Engineer: A strand of the target carries an aspartate surrounded by hydrophobic side chains, and our nanobody is modelled right against it. The target is endoribonuclease YbeY from Chloroflexota: MAPPPPVYDISIEIDETITDPIDIAAIRSAIETTLRRLNVQEAGLTVVLTTDEYVRTLNAQYRGFDEPTDVLSFAAQENLPDTPSLALPEEALAEVQHYLGDLVIAYPYSVRQAAHYGNSVTAELQLLVVHGVLHLLGYDHDDKASERTMEALQEEILAQFGHAALARRVYE

The starting nanobody is: QLQLVESGGGLVQAGGSLRLSCTASGSIVNGGWFRQGPGKEREFVAYIFSSTGKEYYADSVKGRFTISRDNAKNTLYLQMNSLKSEDTAVYYCAARIGLSPEPDVWGKGTRVTVSS

Predicted starting complex, target first:
């Protein structure tokens, strides 16, 4: 019998000031491909495409983390230490634990970066969400070994969309 | 700062209804209601996930209570029908608010008293 299909609940929210057409399906596909490559069976996450100012505000408030300035990751706390886990039914607790967190993307900055490097905005957004999802899954680039691992995963995943070379840019 | 504010508690006769509200300072990713009756430990009542819409209920309230949400208002609701004296408790809202590293936020609670 075939294994059950993965269950991904991906919400993509776009700030009302952004009027550009955005290829939501391409962004979703990059996220799902990343999750499948890492053998994630169930996950939820939210991607917010927003203004440069809002990202800067969140970065200042929460100290930004080691993310590119065009994307922030807010990982969900493991096992939500003090609250819903106290008495939640087992299936609800499992669903809470499958929520990976949030990605917040500075969209106008991403458009400028795409133009600077001669890439489509869609390719740029795919790079950012692949990078962000790996961070939500616990990957980092704090040393050369972890950087090589993360870069290799990004390159492999982005190759499925024709953008393998973009993986190296995130660390520059 | 991240906040949850409950409202809608009060005194109601058995068999009656109340609707509790919980308004968050930001988007609710998931959240729900818990309660603590006199001399008892805090217990789960109902929970909802904004992305899937999935709802979960304690067995003691199934069919009588309904959790819902209004995403535009960052608000969760608990519609409580066919209230029993056993439902007397302080009702707490707890939720994960998005775009924040904070795990969960708890409200201060709203008292519900069901008289016979």
């Amino acid at each position: 019998m075939a294994p059950p299909p993965p269950v991904y609940d991906i919400s993509i929210e776009i700030d009302e000031t952004i009027t550009d057409p955005i290829d939501i399906a391409a962004i979703r596909s990059a996220i799902e491909t990343t999750l499948r490559r890492l053998n994630v069976q169930e996950a939820g996450l939210t991607v917010v495409l927003t203004t440069d100012e809002y990202v800067r505000t969140l970065n200042a408030q929460y100290r930004g983390f080691d993310e590119p300035t065009d994307v922030l990751s807010f990982a969900a706390q493991e096992n939500l230490p003090d609250t819903p886990s106290l008495a939640l039914p087992e299936e609800a607790l499992a669903e809470v634990q499958h929520y990976l967190g949030d990605l917040v993307i500075a969209y106008p900055y991403s458009v400028r970066q795409a133009a600077h490097y001669g890439n489509s905005v869609t390719a740029e957004l795919q790079l950012l969400v692949v990078h962000g999802v790996l961070h939500l899954l616990g990957y980092d680039h704090d040393d050369k070994a972890s950087e090589r691992t993360m870069e290799a995963l990004q390159e492999e995943i982005l190759a499925q969309f024709g953008h393998a070379a973009l993986a190296r840019r995130v660390y520059e | 700062q991240l906040q949850l504010v409950e409202s809608g508690g009060g005194l109601v006769q058995a068999g009656g209804s109340l609707r509790l509200s919980c308004t968050a300072s930001g988007s609710i990713v998931n959240g729900g209601w818990f309660r603590q009756g006199p001399g008892k430990e805090r217990e789960f009542v109902a929970y909802i996930f904004s992305s899937t819409g999935k709802e979960y209920y304690a067995d003691s309230v199934k069919g009588r209570f309904t959790i819902s949400r209004d995403n535009a208002k960052n608000t969760l609701y608990l519609q409580m029908n066919s209230l029993k004296s056993e439902d007397t408790a302080v009702y707490y809202c707890a939720a994960r608010i998005g775009l924040s590293p904070e795990p969960d936020v708890w409200g201060k609670g709203t008292r519900v008293t069901v008289s016979s």

How do they meet?

Analyst: All structures and outcomes here are computed predictions, untested by experiment. Numbering runs sequentially along each chain, with no antibody scheme. That aspartate, target D102, forms a salt bridge with binder R96 and a backbone hydrogen bond with binder L99. Binder F34, F44 and Y47 gather around target L88, while binder F49 and Y56 lie along the target helix bearing E95.

Engineer: Does K54S in the binder leave binding intact?

Analyst: Yes, and it is predicted to improve it. The lysine only grazes target E95, whereas serine hydrogen-bonds to it, so a short hydroxyl seems better placed than a long, flexible charge. This variant becomes the current lead.

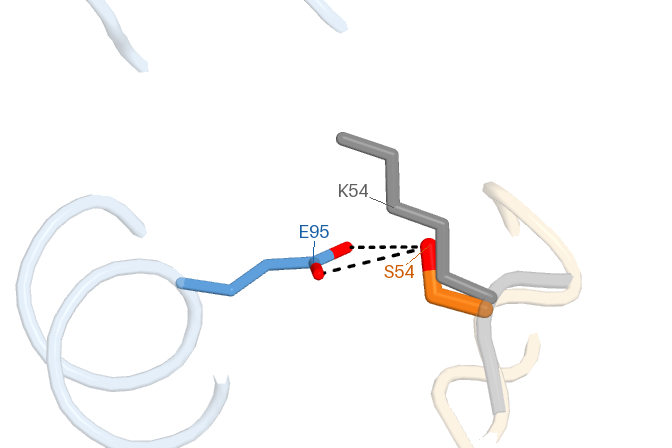
K54S beside target E95, with the old side chain gray, the new one orange and target residues blue. Only one of the repeated predictions is pictured each time, with dashes for its possible hydrogen bonds; the description keeps to bonds found in a majority of the models.

Engineer: What happens to binding when the current lead carries V29T?

Analyst: Predicted binding deteriorates sharply. Valine rests against target Y99, and with threonine the complex cannot be placed reliably. The two are similar in shape, so the hydroxyl may be unwelcome at this hydrophobic contact.

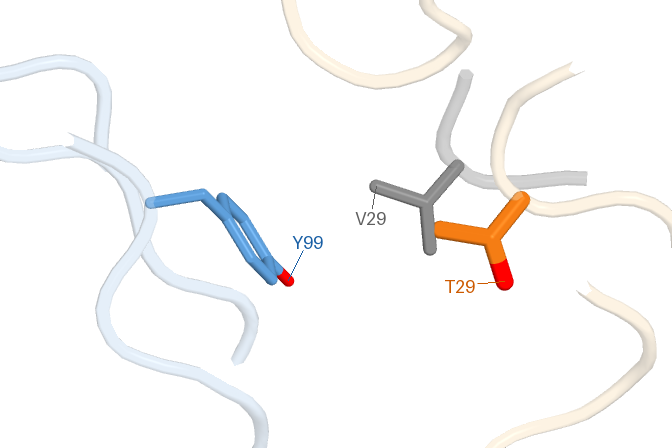
V29T beside target Y99.

Engineer: Would V29H be a gain or a loss?

Analyst: A predicted loss. Histidine leaves target Y99 and only brushes E13 and T46. Binder R96 and L99 also change partners, and L99 loses its backbone hydrogen bond to target D102, suggesting that the ring disturbs the neighbouring loop.

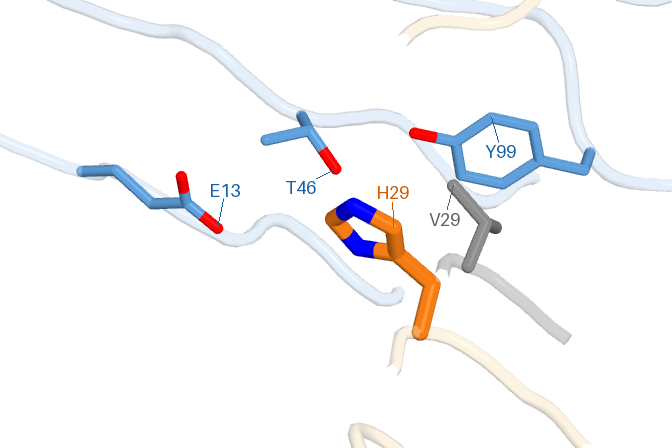
V29H with target E13, T46 and Y99.

Engineer: Does F49I+Y56R+G98A leave binding intact?

Analyst: No, it severely impairs predicted binding, leaving no trustworthy arrangement. Binder F49 and Y56 normally cover target E91, A92, E95 and V96, while G98 skims target D102. Stripping two rings from the helix is a plausible cause, though no substitution is isolated.

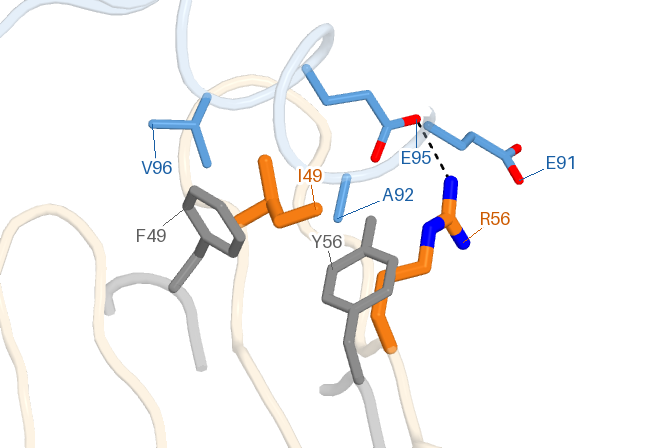
Y56R and F49I with target E91, A92, E95 and V96.

Engineer: What happens with V29Y?

Analyst: Modelled binding falls steeply. Tyrosine trades target Y99 for E13 and T46, and binder L99 again loses its backbone bond to target D102. The position appears to need something both small and nonpolar, so valine stays.

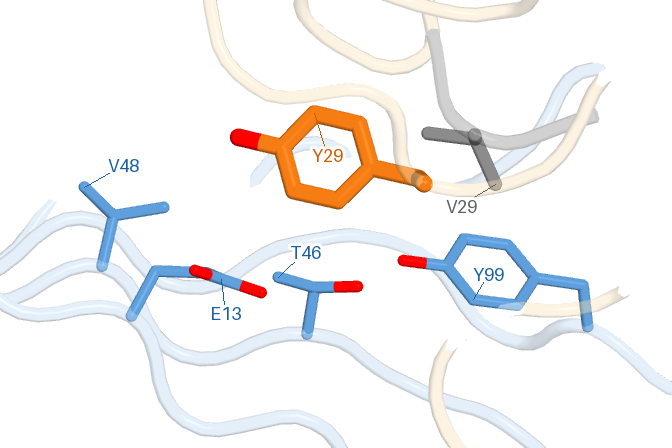
V29Y with target E13, T46, V48 and Y99.

Engineer: Would N30Y+S50I+G98A be a gain or a loss?

Analyst: A predicted gain, and all three join the current lead. N30 has no lasting contact, but tyrosine lies against target V96 and Y99, and binder R96 now reaches Y99 too. Position 50 still makes no steady contact, and 98 still skims target D102. The added ring is the likeliest contributor, though this variant cannot apportion credit.

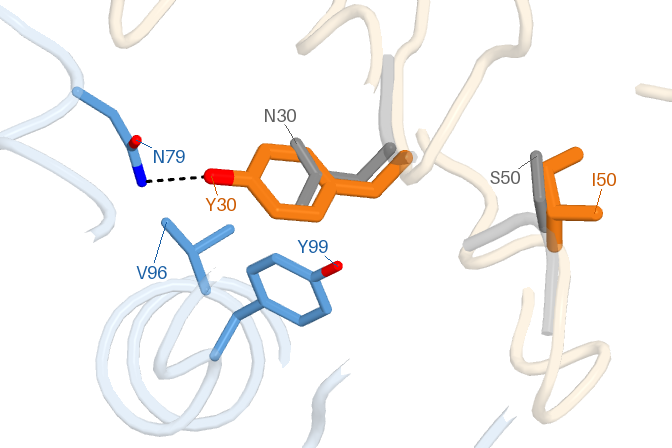
N30Y and S50I with target N79, V96 and Y99.

Engineer: Does Y56F+L99V+P103R leave binding intact?

Analyst: No, it is expected to impair it. Phenylalanine keeps the packing at 56 but lacks the hydroxyl that bonds to target E95, and binder T52 loses its bond there too. The shorter valine at 99 gives up packing against target V48, Y54 and D102 for L58 and F74. Neither residue at 103 engages steadily. Either set of lost contacts could be responsible.

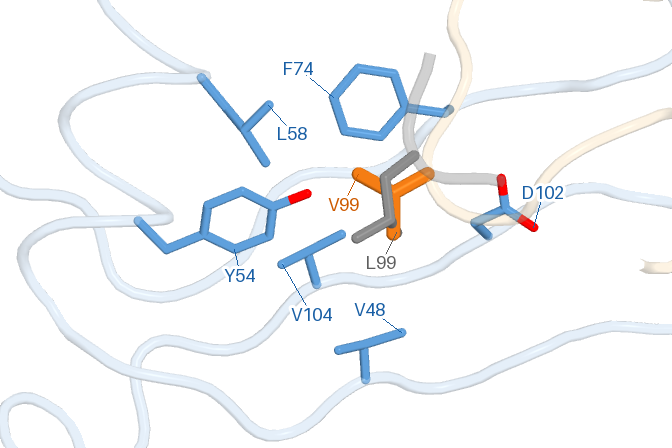
L99V with target V48, Y54, L58, F74, D102 and V104.

Engineer: What happens when the binder carries Y30S?

Analyst: Computed binding deteriorates greatly. Serine loses the ring's contacts with target V96 and Y99. Binder R96 also leaves target A76 and Y99, and binder S54 loses its bond to target E95. This single substitution supports an important role for the tyrosine.

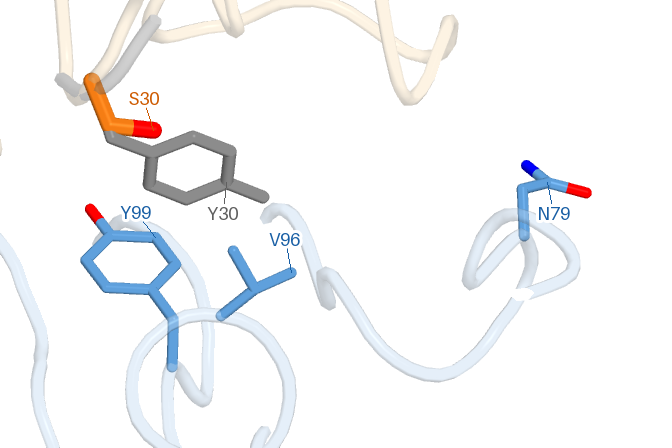
Y30S with target N79, V96 and Y99.

Engineer: Would P101Y be a gain or a loss?

Analyst: Neither one, by prediction. Tyrosine keeps proline's contacts with target Y62 and F74, adding a hydrogen bond to the backbone of S73 and a backbone bond with N79. The contacts don't explain why these bring no benefit. Proline stays.

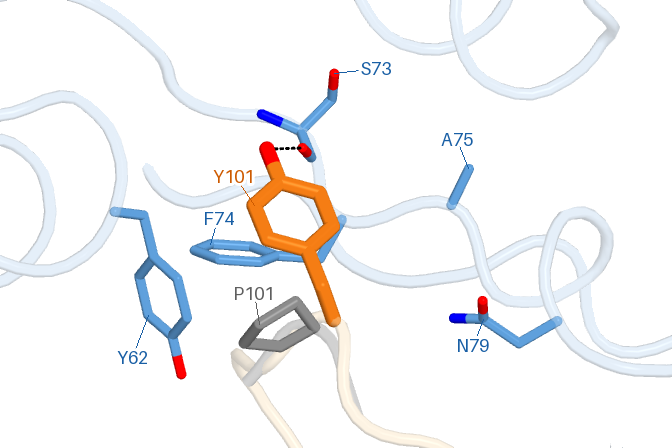
P101Y with target Y62, S73, F74 and N79.

Engineer: Does A98L leave binding intact?

Analyst: Yes, and predicted binding improves. Alanine hardly reaches target D102, while leucine settles against T46, V48 and D102. It probably covers strand surface that the methyl group leaves open. The current lead takes on L98.

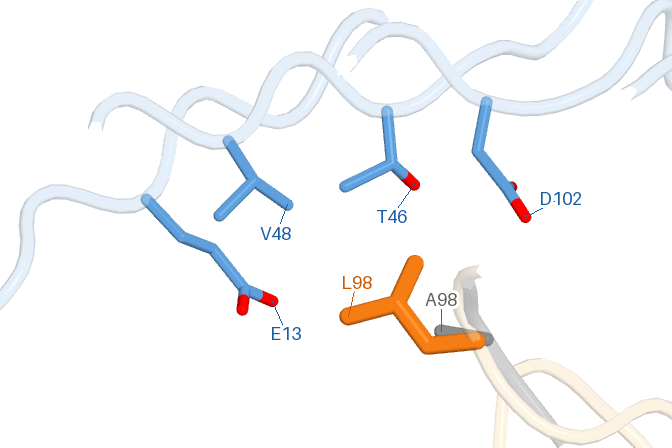
A98L with target E13, T46, V48 and D102.

Engineer: What happens with S51Y+Y56N+P101V?

Analyst: Binding is predicted to drop sharply. Position 51 loses its hydrogen bond to target D9. Asparagine at 56 keeps only target A92, surrendering E91 and the bond to E95. Valine at 101 retains target Y62 and adds F74, which apparently cannot make up for those losses.

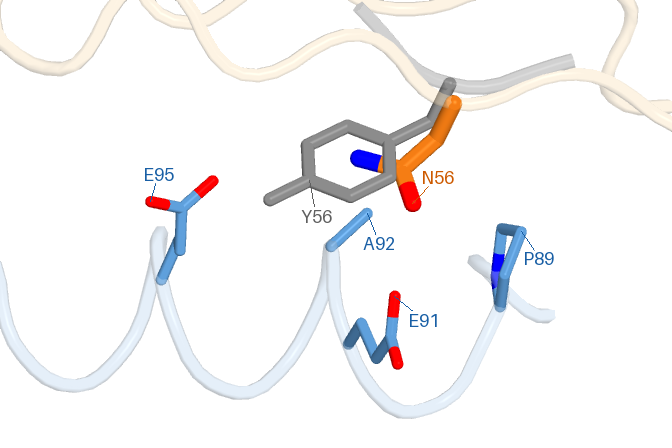
Y56N with target P89, E91, A92 and E95.

Engineer: Would P103Q be a gain or a loss?

Analyst: Neither is expected. Proline's packing against target L80 gives way to glancing contacts with A76, Q77, L80 and V96, while binder Y47 and D104 pick up target L86. These changes may cancel, and the current lead stands.

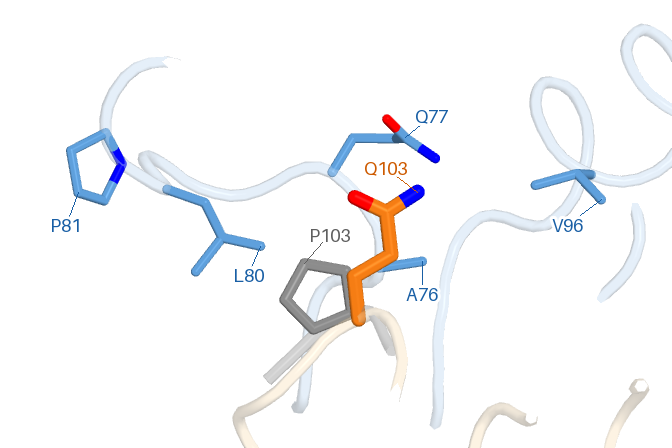
P103Q with target A76, Q77, L80 and V96.

Engineer: Does F49Y+S51D+S54Q leave binding intact?

Analyst: No, it badly impairs modelled binding. Tyrosine at 49 keeps target E95 but loses V96. Aspartate at 51 bonds to target S11, but puts a negative charge beside D9, serine's former partner. Position 54 only grazes target E95 before and after in this comparison. Repulsion and lost hydrophobic packing may both contribute.

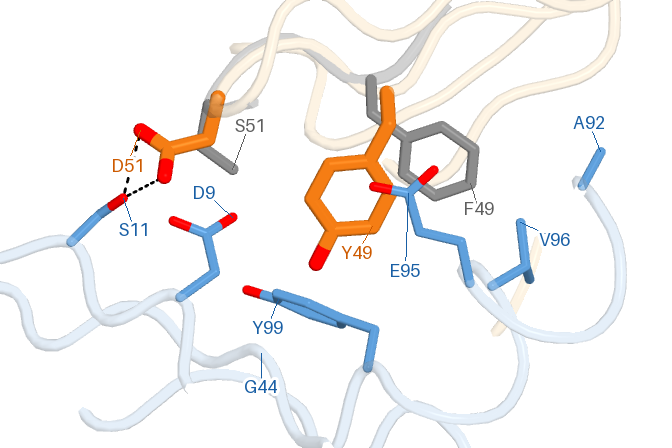
F49Y and S51D with target D9, S11, E95 and V96.

Engineer: What happens when the binder carries P101E?

Analyst: Predicted binding stays level. Glutamate keeps target Y62 and adds F74, while binder P103 slips off target L80. With ring and acid both tolerated, position 101 seems undemanding. The current lead keeps proline.

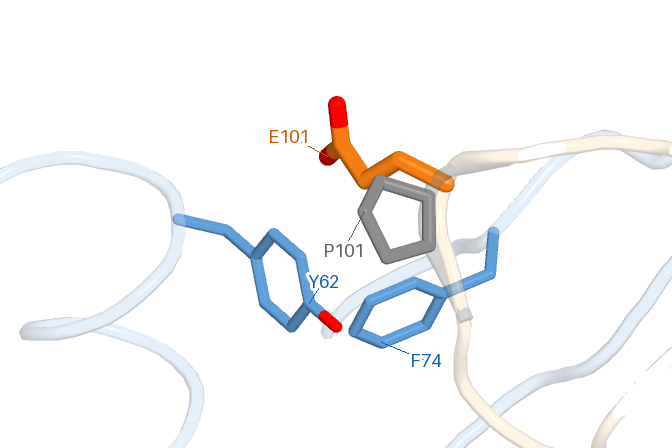
P101E with target Y62 and F74.

Engineer: Would S51T be a gain or a loss?

Analyst: Neither one, as computed. Threonine's hydroxyl can serve as serine's does, and the hydrogen bond to target D9 persists. The extra methyl seems to add nothing, so serine remains.

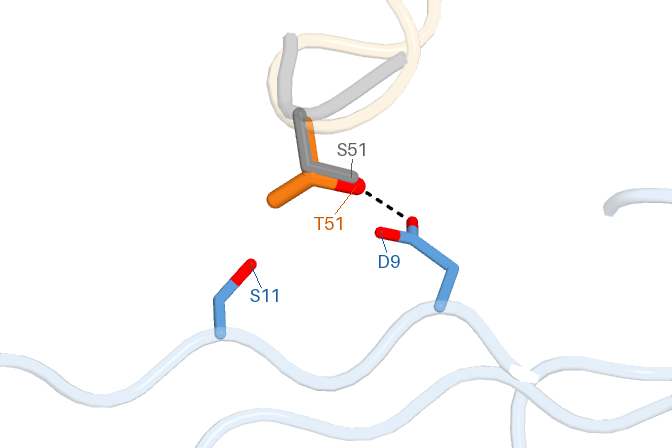
S51T with target D9 and S11.

Engineer: Does Y30G leave binding intact?

Analyst: No, it is predicted to impair it. Without a side chain, the packing against target V96 and Y99 disappears. The penalty is milder than with serine, perhaps because the contacts elsewhere survive.

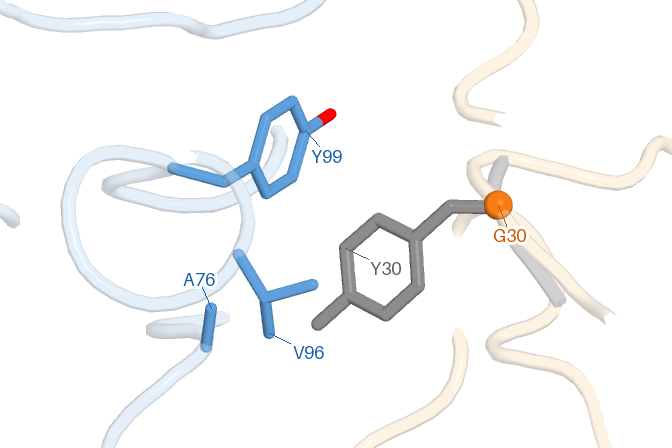
Y30G with target A76, V96 and Y99.

Engineer: Which variant ranks best overall?

Analyst: The one carrying N30Y+S50I+K54S+G98L relative to the start. Its predicted binding is far better, and its interface is modelled with confidence: QLQLVESGGGLVQAGGSLRLSCTASGSIVYGGWFRQGPGKEREFVAYIFISTGSEYYADSVKGRFTISRDNAKNTLYLQMNSLKSEDTAVYYCAARILLSPEPDVWGKGTRVTVSS

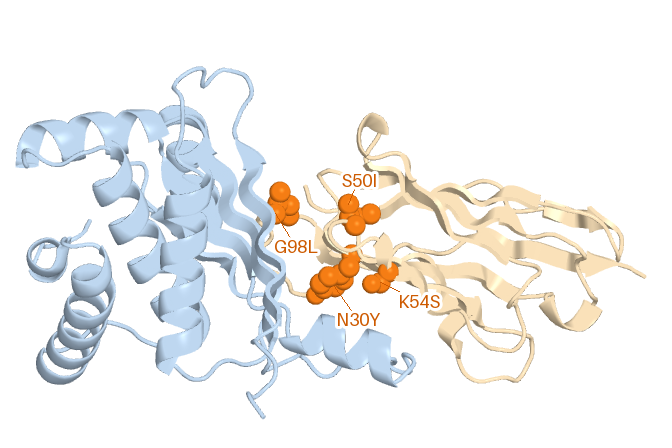
The whole final complex, with the target pale blue, the binder pale orange and side chains that differ from the start as orange spheres.

Engineer: What does this target want from a binder?

Analyst: The predictions favor hydrophobic cover combined with well-placed polar partners for the target's acids. Around target D102, that means the salt bridge from binder R96, with leucines at 98 and 99 spreading over the nearby strands. At target Y99, they favor a compact valine at binder 29 and a tyrosine at 30 that also reaches target V96.

Binder aromatics at 34, 44 and 47 surround target L88, although these, like R96, are never varied. Binder F49 and Y56 cover the helix, with Y56 and T52 bonding to target E95, and serine is preferred to lysine at binder 54. A small hydroxyl residue at binder 51 suits target D9. Binder 101 and 103 allow some freedom.

The predictions disfavor polar or bulky residues at binder 29 and small ones at 30. On the weaker evidence of combined substitutions, they also argue against replacing F49 or Y56, shortening L99, or putting an acid or a large ring at 51.